Biochemist: A tyrosine in a loop, beside a stretch of largely hydrophobic strands, marks this site on the arginine repressor from Lactobacillales.

The target is: MKKSDRQDIIKKIIVENEIETQEELLDCLKNEGFSFTQATISRDMRELNIVKSYTKEGRKKFTILAVDKNDSELEQKIRKTMNEYTQSIERVNFIVIIHTLPNGADVIANYMDERRFSEVVATVAGYDTLIIVTRSDKNADQFIAKLNTYLDE

Our starting minibinder is: NNFFFAFSAGGDDEITREDVLEFVRQLKAHKRDFSRMSDDEKDRFHRQQDRPINRLIEALRANNQ

Predicted complex (target, then binder):
Amino acid sequence: MKKSDRQDIIKKIIVENEIETQEELLDCLKNEGFSFTQATISRDMRELNIVKSYTKEGRKKFTILAVDKNDSELEQKIRKTMNEYTQSIERVNFIVIIHTLPNGADVIANYMDERRFSEVVATVAGYDTLIIVTRSDKNADQFIAKLNTYLDE
Amino acid sequence: NNFFFAFSAGGDDEITREDVLEFVRQLKAHKRDFSRMSDDEKDRFHRQQDRPINRLIEALRANNQ
């Protein structure tokens, strides 16, 4: 199995589950049919920037830290433009709606399209309204929670 | 070419995620080269997109009720 394939599986498990320990991660991998050493997984986690952090509910779990400089810069631009232009955010089913000041929707949408959030399937912008299509109602709620962290400052 | 203007204000039985994705694809297929557009032309383009976007929002809200 290639290193990149193994690392993709590790990222998938961490995103889909609440994993608190390396032993739990190894158990999840074993249940998927993969048997790796703790040393191998520890190196992979370091390379992937996986750290323990607190969830919104206060639990401690492994999370993937924002991993490359370009994504961090895009998220800063999204944060800045959202604070500048956003008037309100709402959800209708699997769709997130951002109401903006004039011309703000397209600016935000362009950065989001470049950042390529996993929750987002598509965006479309009008003059002052941005539609974000997500994969599910749950993904829409998760994405709104993420967007609200951009607005808290 | 088919805009998603077939969203009836009269309460369709169902609006699926595939319907919404097709709507988005149709709107984005009309994407223009903004580097050649004046600010007024860009504003007009985005204002024109507001109408179908707002109709979709209204249809989704009605479908939820």
């Amino acid at each position: 199995m290639k290193k990149s394939d193994r690392q993709d599986i590790i990222k998938k498990i961490i995103v889909e589950n609440e994993i608190e320990t390396q032993e739990e991660l190894l158990d999840c991998l074993k249940n998927e049919g993969f048997s790796f050493t703790q040393a191998t997984i520890s190196r992979d986690m370091r390379e992937l920037n996986i750290v323990k952090s607190y969830t919104k509910e206060g639990r401690k779990k492994f999370t993937i830290l924002a991993v490359d400089k370009n994504d961090s810069e895009l998220e800063q631009k999204i944060r800045k433009t959202m604070n500048e232009y956003t008037q309100s955010i709402e959800r209708v089913n699997f769709i997130v709606i951002i109401h903006t000041l004039p011309n703000g929707a397209d600016v935000i949408a362009n950065y989001m399209d470049e950042r390529r959030f996993s929750e987002v399937v598509a965006t479309v912008a009008g003059y002052d309204t941005l539609i974000i299509v997500t994969r599910s109602d749950k993904n829409a709620d998760q994405f709104i929670a993420k967007l609200n962290t951009y607005l808290d400052e | 070419n088919n805009f998603f203007f077939a969203f009836s204000a009269g309460g369709d039985d169902e609006i699926t995620r595939e319907d919404v994705l097709e709507f988005v694809r149709q709107l984005k297929a009309h994407k223009r080269d903004f580097s050649r557009m004046s600010d007024d032309e860009k504003d007009r383009f985005h204002r024109q997109q507001d109408r179908p976007i707002n109709r979709l929002i209204e249809a989704l809200r009605a479908n939820n009720q």

Structural biologist: The binder meets the site with its second and third helices. All structures and effects on binding here come from computational prediction, not measurement.

Biochemist: The first mutant has D43H and R47N. Both original residues, in binder helix 3, lie against that tyrosine, target Y127, and R47 hydrogen-bonds to it.

Structural biologist: The modelled interaction gets weaker, so the start remains the incumbent. Both replacements touch Y127, but the hydrogen bond is gone, perhaps because asparagine is too short.

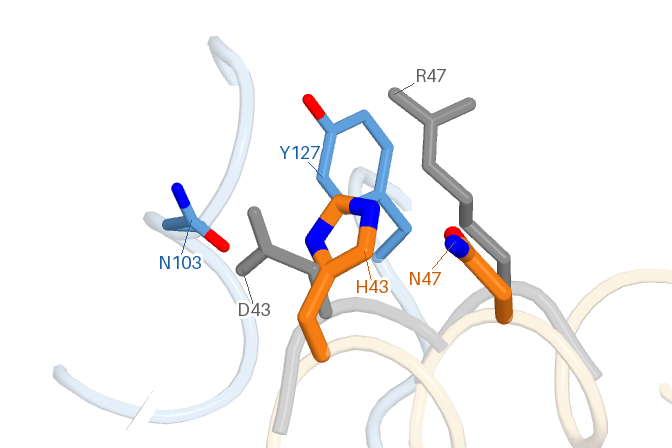
D43H and R47N near target N103 and Y127, with old side chains gray, new ones orange and target residues blue. Only one of the repeated predictions is pictured each time, with dashes for its possible hydrogen bonds; the text counts only contacts that most of the models share.

Biochemist: What about R17Q with R61K? In helix 2, binder R17 rests against target F94 and R135; in helix 3, R61 forms a salt bridge with target E90.

Structural biologist: This pair strengthens the modelled interaction and becomes the incumbent. Q17 keeps F94 and hydrogen-bonds to the backbone of target T134 and R135, while K61 keeps the bridge and adds target V92. Removing a positive charge beside R135 may help, though either swap could be responsible.

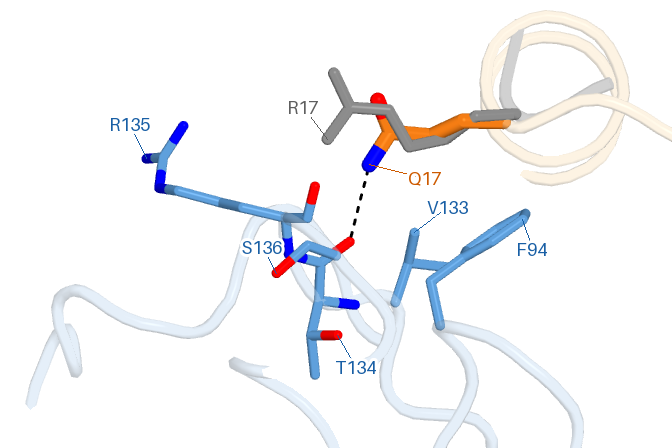
R17Q beside target F94, T134 and R135.

Biochemist: And D50E with L56A? Binder D50 lies against target Y127 and bonds to its backbone, near the like-charged D128. Binder L56 grazes target I131.

Structural biologist: The modelled interaction weakens, and we keep the incumbent. E50 adds hydrogen bonds to target T129 and the D128 backbone, but the charge conflict persists, and A56 loses touch. Extra hydrogen bonds apparently don't guarantee a gain.

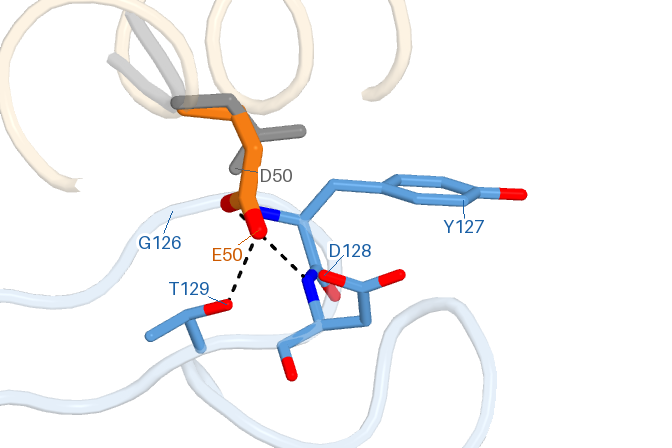
D50E among target Y127, D128 and T129.

Biochemist: Suppose D50N removes that charge, alongside V24I? Binder V24 skims target A122, T123, V124 and V133.

Structural biologist: The modelled interaction holds steady, so neither stays. N50 hydrogen-bonds to target D128 and I24 settles against V124, but binder L27 loses V124 and binder N64 its bond to target N93. Gains and losses may cancel.

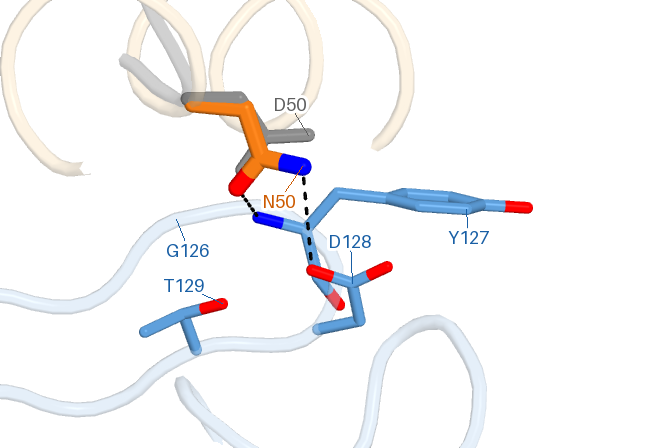
D50N next to target Y127 and D128.

Biochemist: How about V20I and K28E in helix 2? V20 sits against target F94, I95 and V133; K28 bonds to the target T123 backbone.

Structural biologist: The modelled interaction is far weaker, and both are dropped. I20 loses V133, E28 hardly reaches T123, and binder Q17, L21 and I53 each lose a contact. Glutamate's side chain cannot donate lysine's hydrogen bond, a plausible cause, though I20 may contribute.

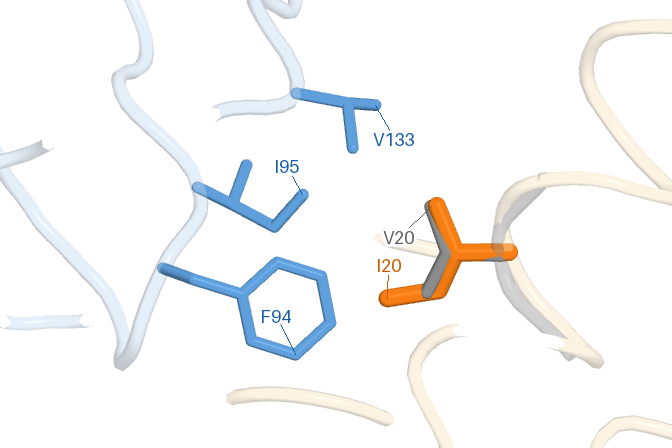
V20I facing target F94, I95 and V133.

Biochemist: Take I57F with K61N. Binder I57 nestles against target I97 and I131, and K61 meets target E90 and V92.

Structural biologist: That greatly weakens the modelled interaction, leaving the incumbent in place. The binder cannot be placed reliably, so there are no new contacts to read. An aromatic ring might be too bulky at 57, but that is a guess.

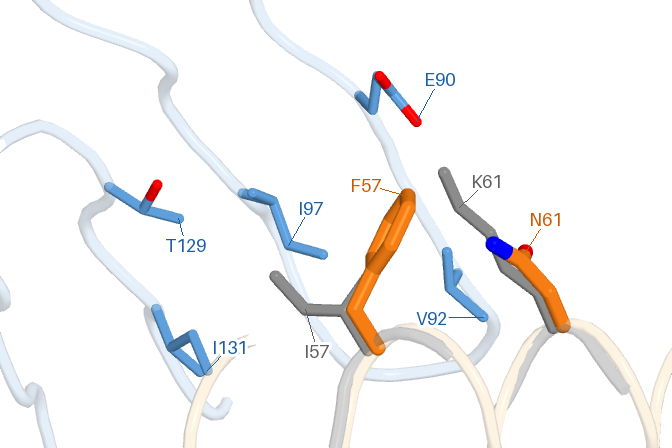
I57F and K61N with target E90, V92, I97 and I131.

Biochemist: What of H46L and L60M? Binder H46 touches target D106, G126 and Y127, bonding to D106 and, backbone to backbone, to Y127. Binder L60 contacts target V92 and I95.

Structural biologist: The modelled interaction gets stronger, and both swaps join the incumbent. L46 gives up the D106 hydrogen bond but keeps the rest; M60 lies against target F94 and I95. Binder K31 now pairs with D106 and D50 bonds to the target D128 backbone, though binder V20 loses I95. Leucine may free D106 for the lysine, but methionine could matter as much.

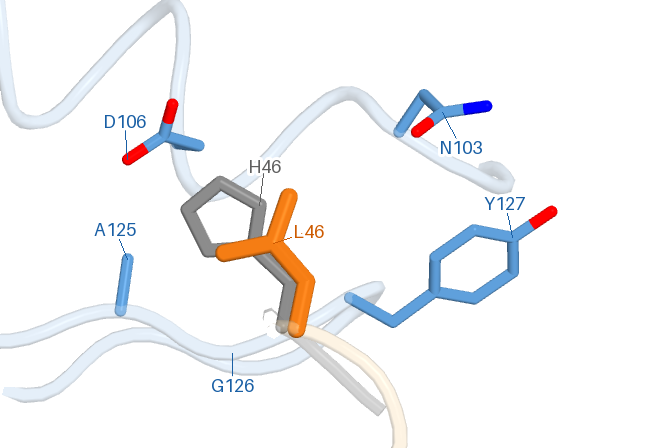
H46L beside target D106, G126 and Y127.

Biochemist: And L27K with L46F? Binder L27 leans on target V124, and L46 has the contacts you just described.

Structural biologist: A weaker modelled interaction results, so the leucines stay. Both replacements keep their partners. Binder Q49 bonds to the target A125 backbone, while D50 loses its D128 backbone bond. Lysine may suit hydrophobic V124 poorly, or the ring may nudge the loop.

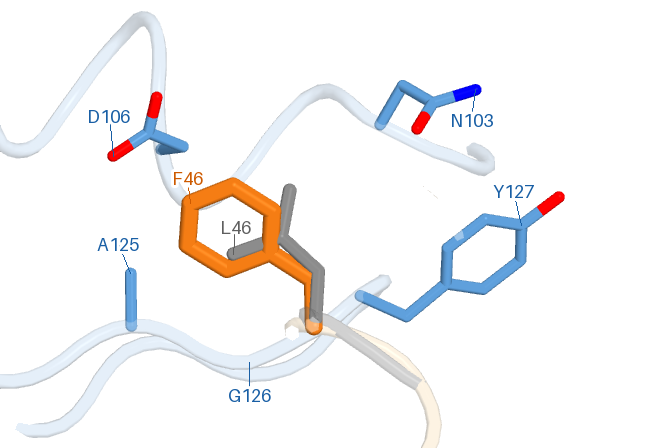
L46F near target D106, G126 and Y127.

Biochemist: Consider D33G and I53M. Binder D33 has no lasting target contact, while I53 sits on target V124, A125, T129 and I131.

Structural biologist: The modelled interaction is essentially unchanged, as is the incumbent. G33 stays clear; M53 keeps those neighbours and adds target G126 and L130. The spot seems to accept another hydrophobic chain without rewarding its reach.

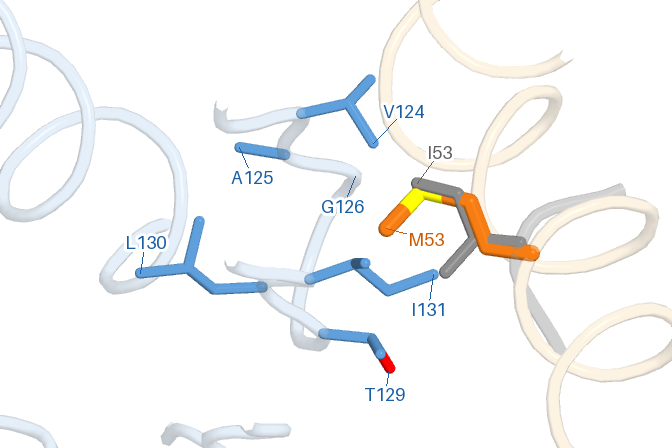
I53M among target V124, A125, G126, T129, L130 and I131.

Biochemist: What do P52E and N54E do in helix 3? P52 is out of contact, and N54 brushes target T129.

Structural biologist: They leave the modelled interaction about level and aren't kept. E52 touches nothing on the target, and E54 hydrogen-bonds to T129. Binder D50 gains the T129 backbone and M60 reaches target N93, but L46 loses target D106, possibly an even trade.

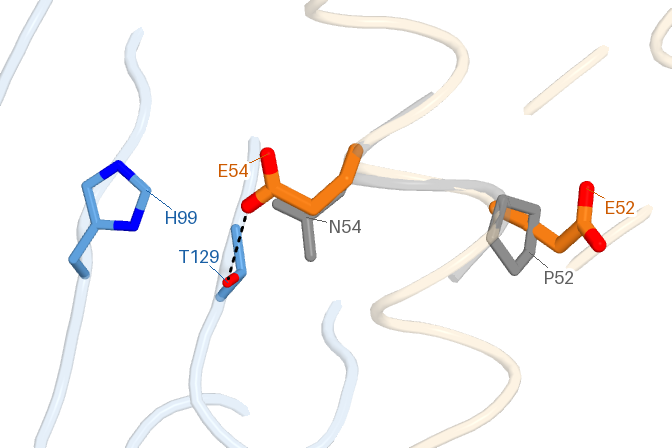
N54E and P52E near target H99 and T129.

Biochemist: And G10N in helix 1 with S35P in helix 2? Neither original has steady contact with the target.

Structural biologist: No real change appears in the modelled interaction, so the incumbent stands. The replacements stay clear too, which probably explains it.

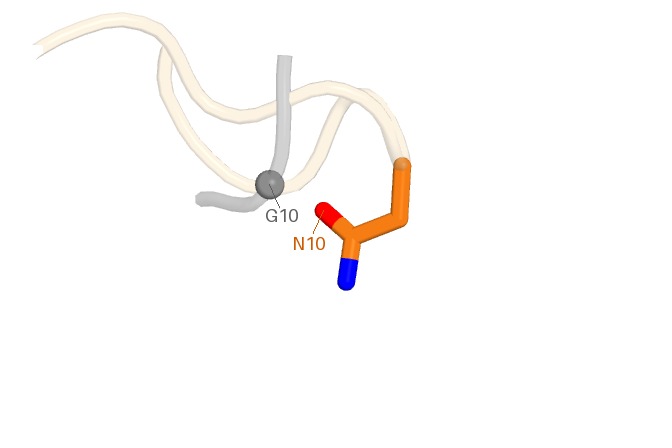
G10N, with the old binder overlaid on the new pose and no target residue near enough to draw.

Biochemist: How does F34Y with K61W fare? Binder F34 grazes target D106; K61 bridges to target E90 and touches V92.

Structural biologist: The modelled interaction is much the same, and neither is adopted. Y34 still only grazes D106, and W61 keeps V92 without the salt bridge. That bridge may be dispensable when a large side chain covers V92.

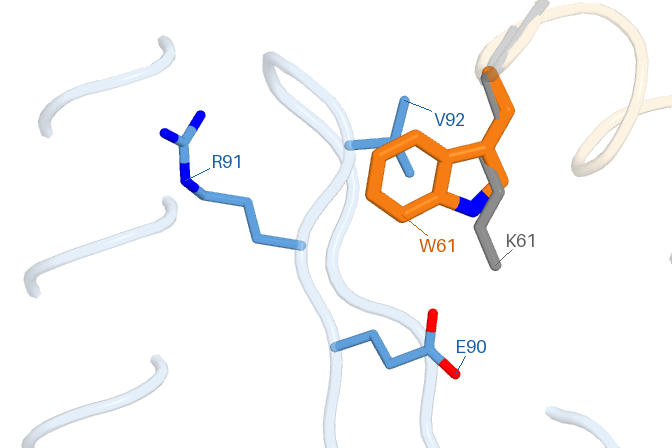
K61W beside target E90, R91 and V92.

Biochemist: What about K28Y and M60V? In the incumbent, K28 pairs with target D113 as well as the T123 backbone, and M60 covers target F94 and I95.

Structural biologist: The modelled interaction becomes much weaker; both are discarded. Y28 only brushes D113 and T123, and V60 trades F94 for target V92. New contacts from binder V20, F34 and N64 don't compensate. Both mutants lacking K28 suffer badly, which implicates the lysine, although each carries another swap.

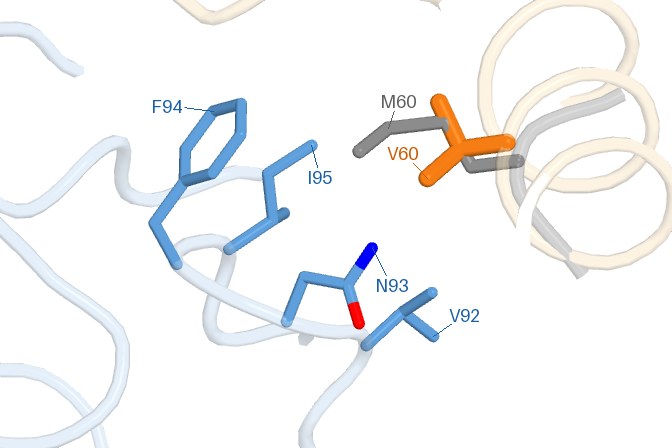
M60V facing target V92, F94 and I95.

Biochemist: Suppose D50E is paired with I53R? Binder D50 holds the target loop from G126 to D128, and I53 lies on target V124, A125, T129 and I131.

Structural biologist: Here the modelled interaction weakens sharply, with no trustworthy placement, so the incumbent stays. E50 allowed a placement earlier, so I suspect arginine's charge on a largely hydrophobic patch.

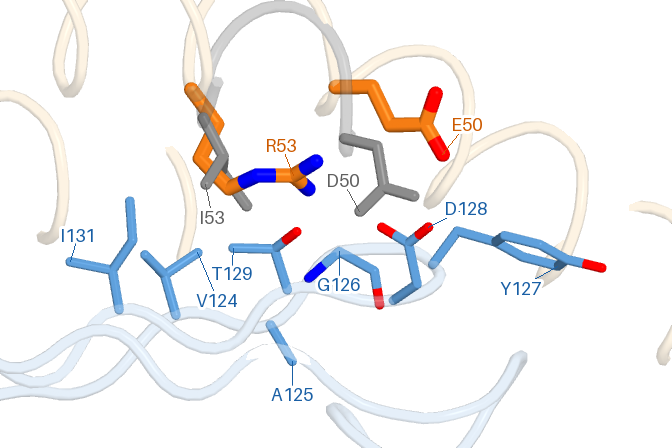
I53R and D50E with target V124, Y127, D128, T129 and I131.

Biochemist: And F23W with L56V? Binder F23 lightly touches target V124 and I131, and L56 skims I131.

Structural biologist: They weaken the modelled interaction and aren't carried forward. W23 sits more firmly on both residues, V56 on I131, and binder M60 reaches target N93, while D50 loses its bond to the target D128 backbone. The contacts don't clearly explain the decline.

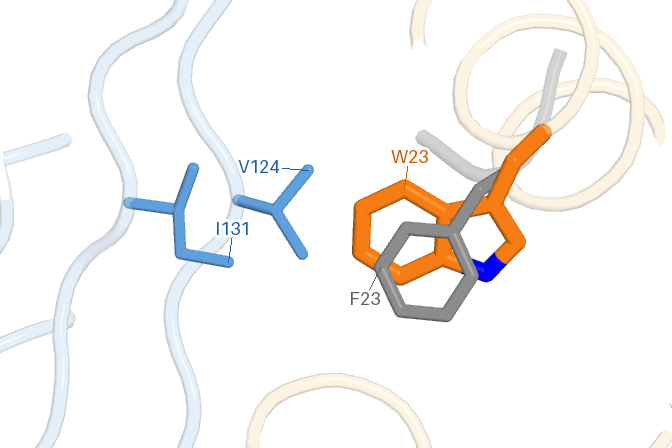
F23W against target V124 and I131.

Biochemist: What happens with V24A and I57T? Binder V24 now rests on target V124, and I57 on target I97 and I131.

Structural biologist: The modelled interaction comes out weaker, so neither is kept. A24 scarcely reaches target A122 and V124, T57 keeps its partners, and binder N64 loses its bond to target N93. Smaller or more polar side chains probably cover these hydrophobic strands less well.

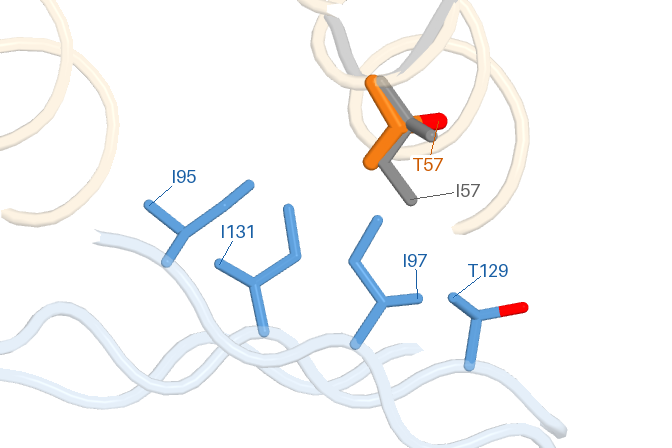
I57T near target I95, I97 and I131.

Biochemist: Which design is best overall?

Structural biologist: The incumbent with R17Q, H46L, L60M and R61K. Its modelled interaction is far stronger than the start's, and its interface is confidently predicted.

Its sequence is: NNFFFAFSAGGDDEITQEDVLEFVRQLKAHKRDFSRMSDDEKDRFLRQQDRPINRLIEAMKANNQ

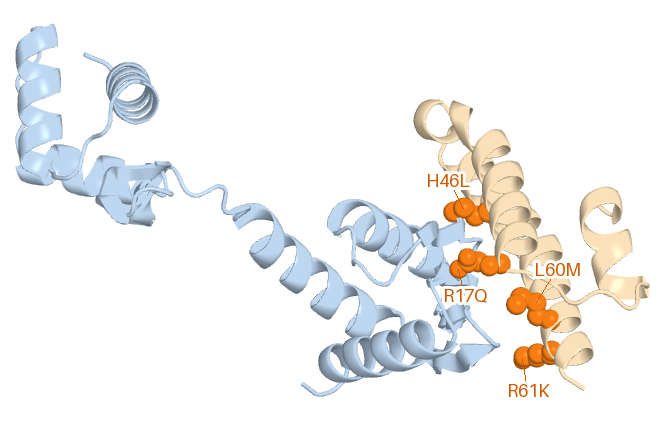
The final complex, with the target pale blue, the binder pale orange and side chains differing from the start as orange spheres.

Biochemist: So what does this target want from a binder?

Structural biologist: With swaps tested only in pairs, individual credit is uncertain. The predictions favor medium-sized hydrophobic side chains over the target's strands: binder V20 and M60 at F94, L21 at V121 and V133, V24 and L27 at V124, and I53 and I57 around I131. Around target Y127, they favor leucine at binder 46, arginine at 47 and a short backbone-bonding aspartate or asparagine at 50. Elsewhere they favor binder Q17 bonding to the target backbone, K28 facing target D113 and T123, K31 facing target D106, and lysine or tryptophan at 61 over target V92. They argue against replacing K28, putting charge at binder 27 or 53, lengthening 50, shrinking 24 or 56, and making 57 aromatic or polar.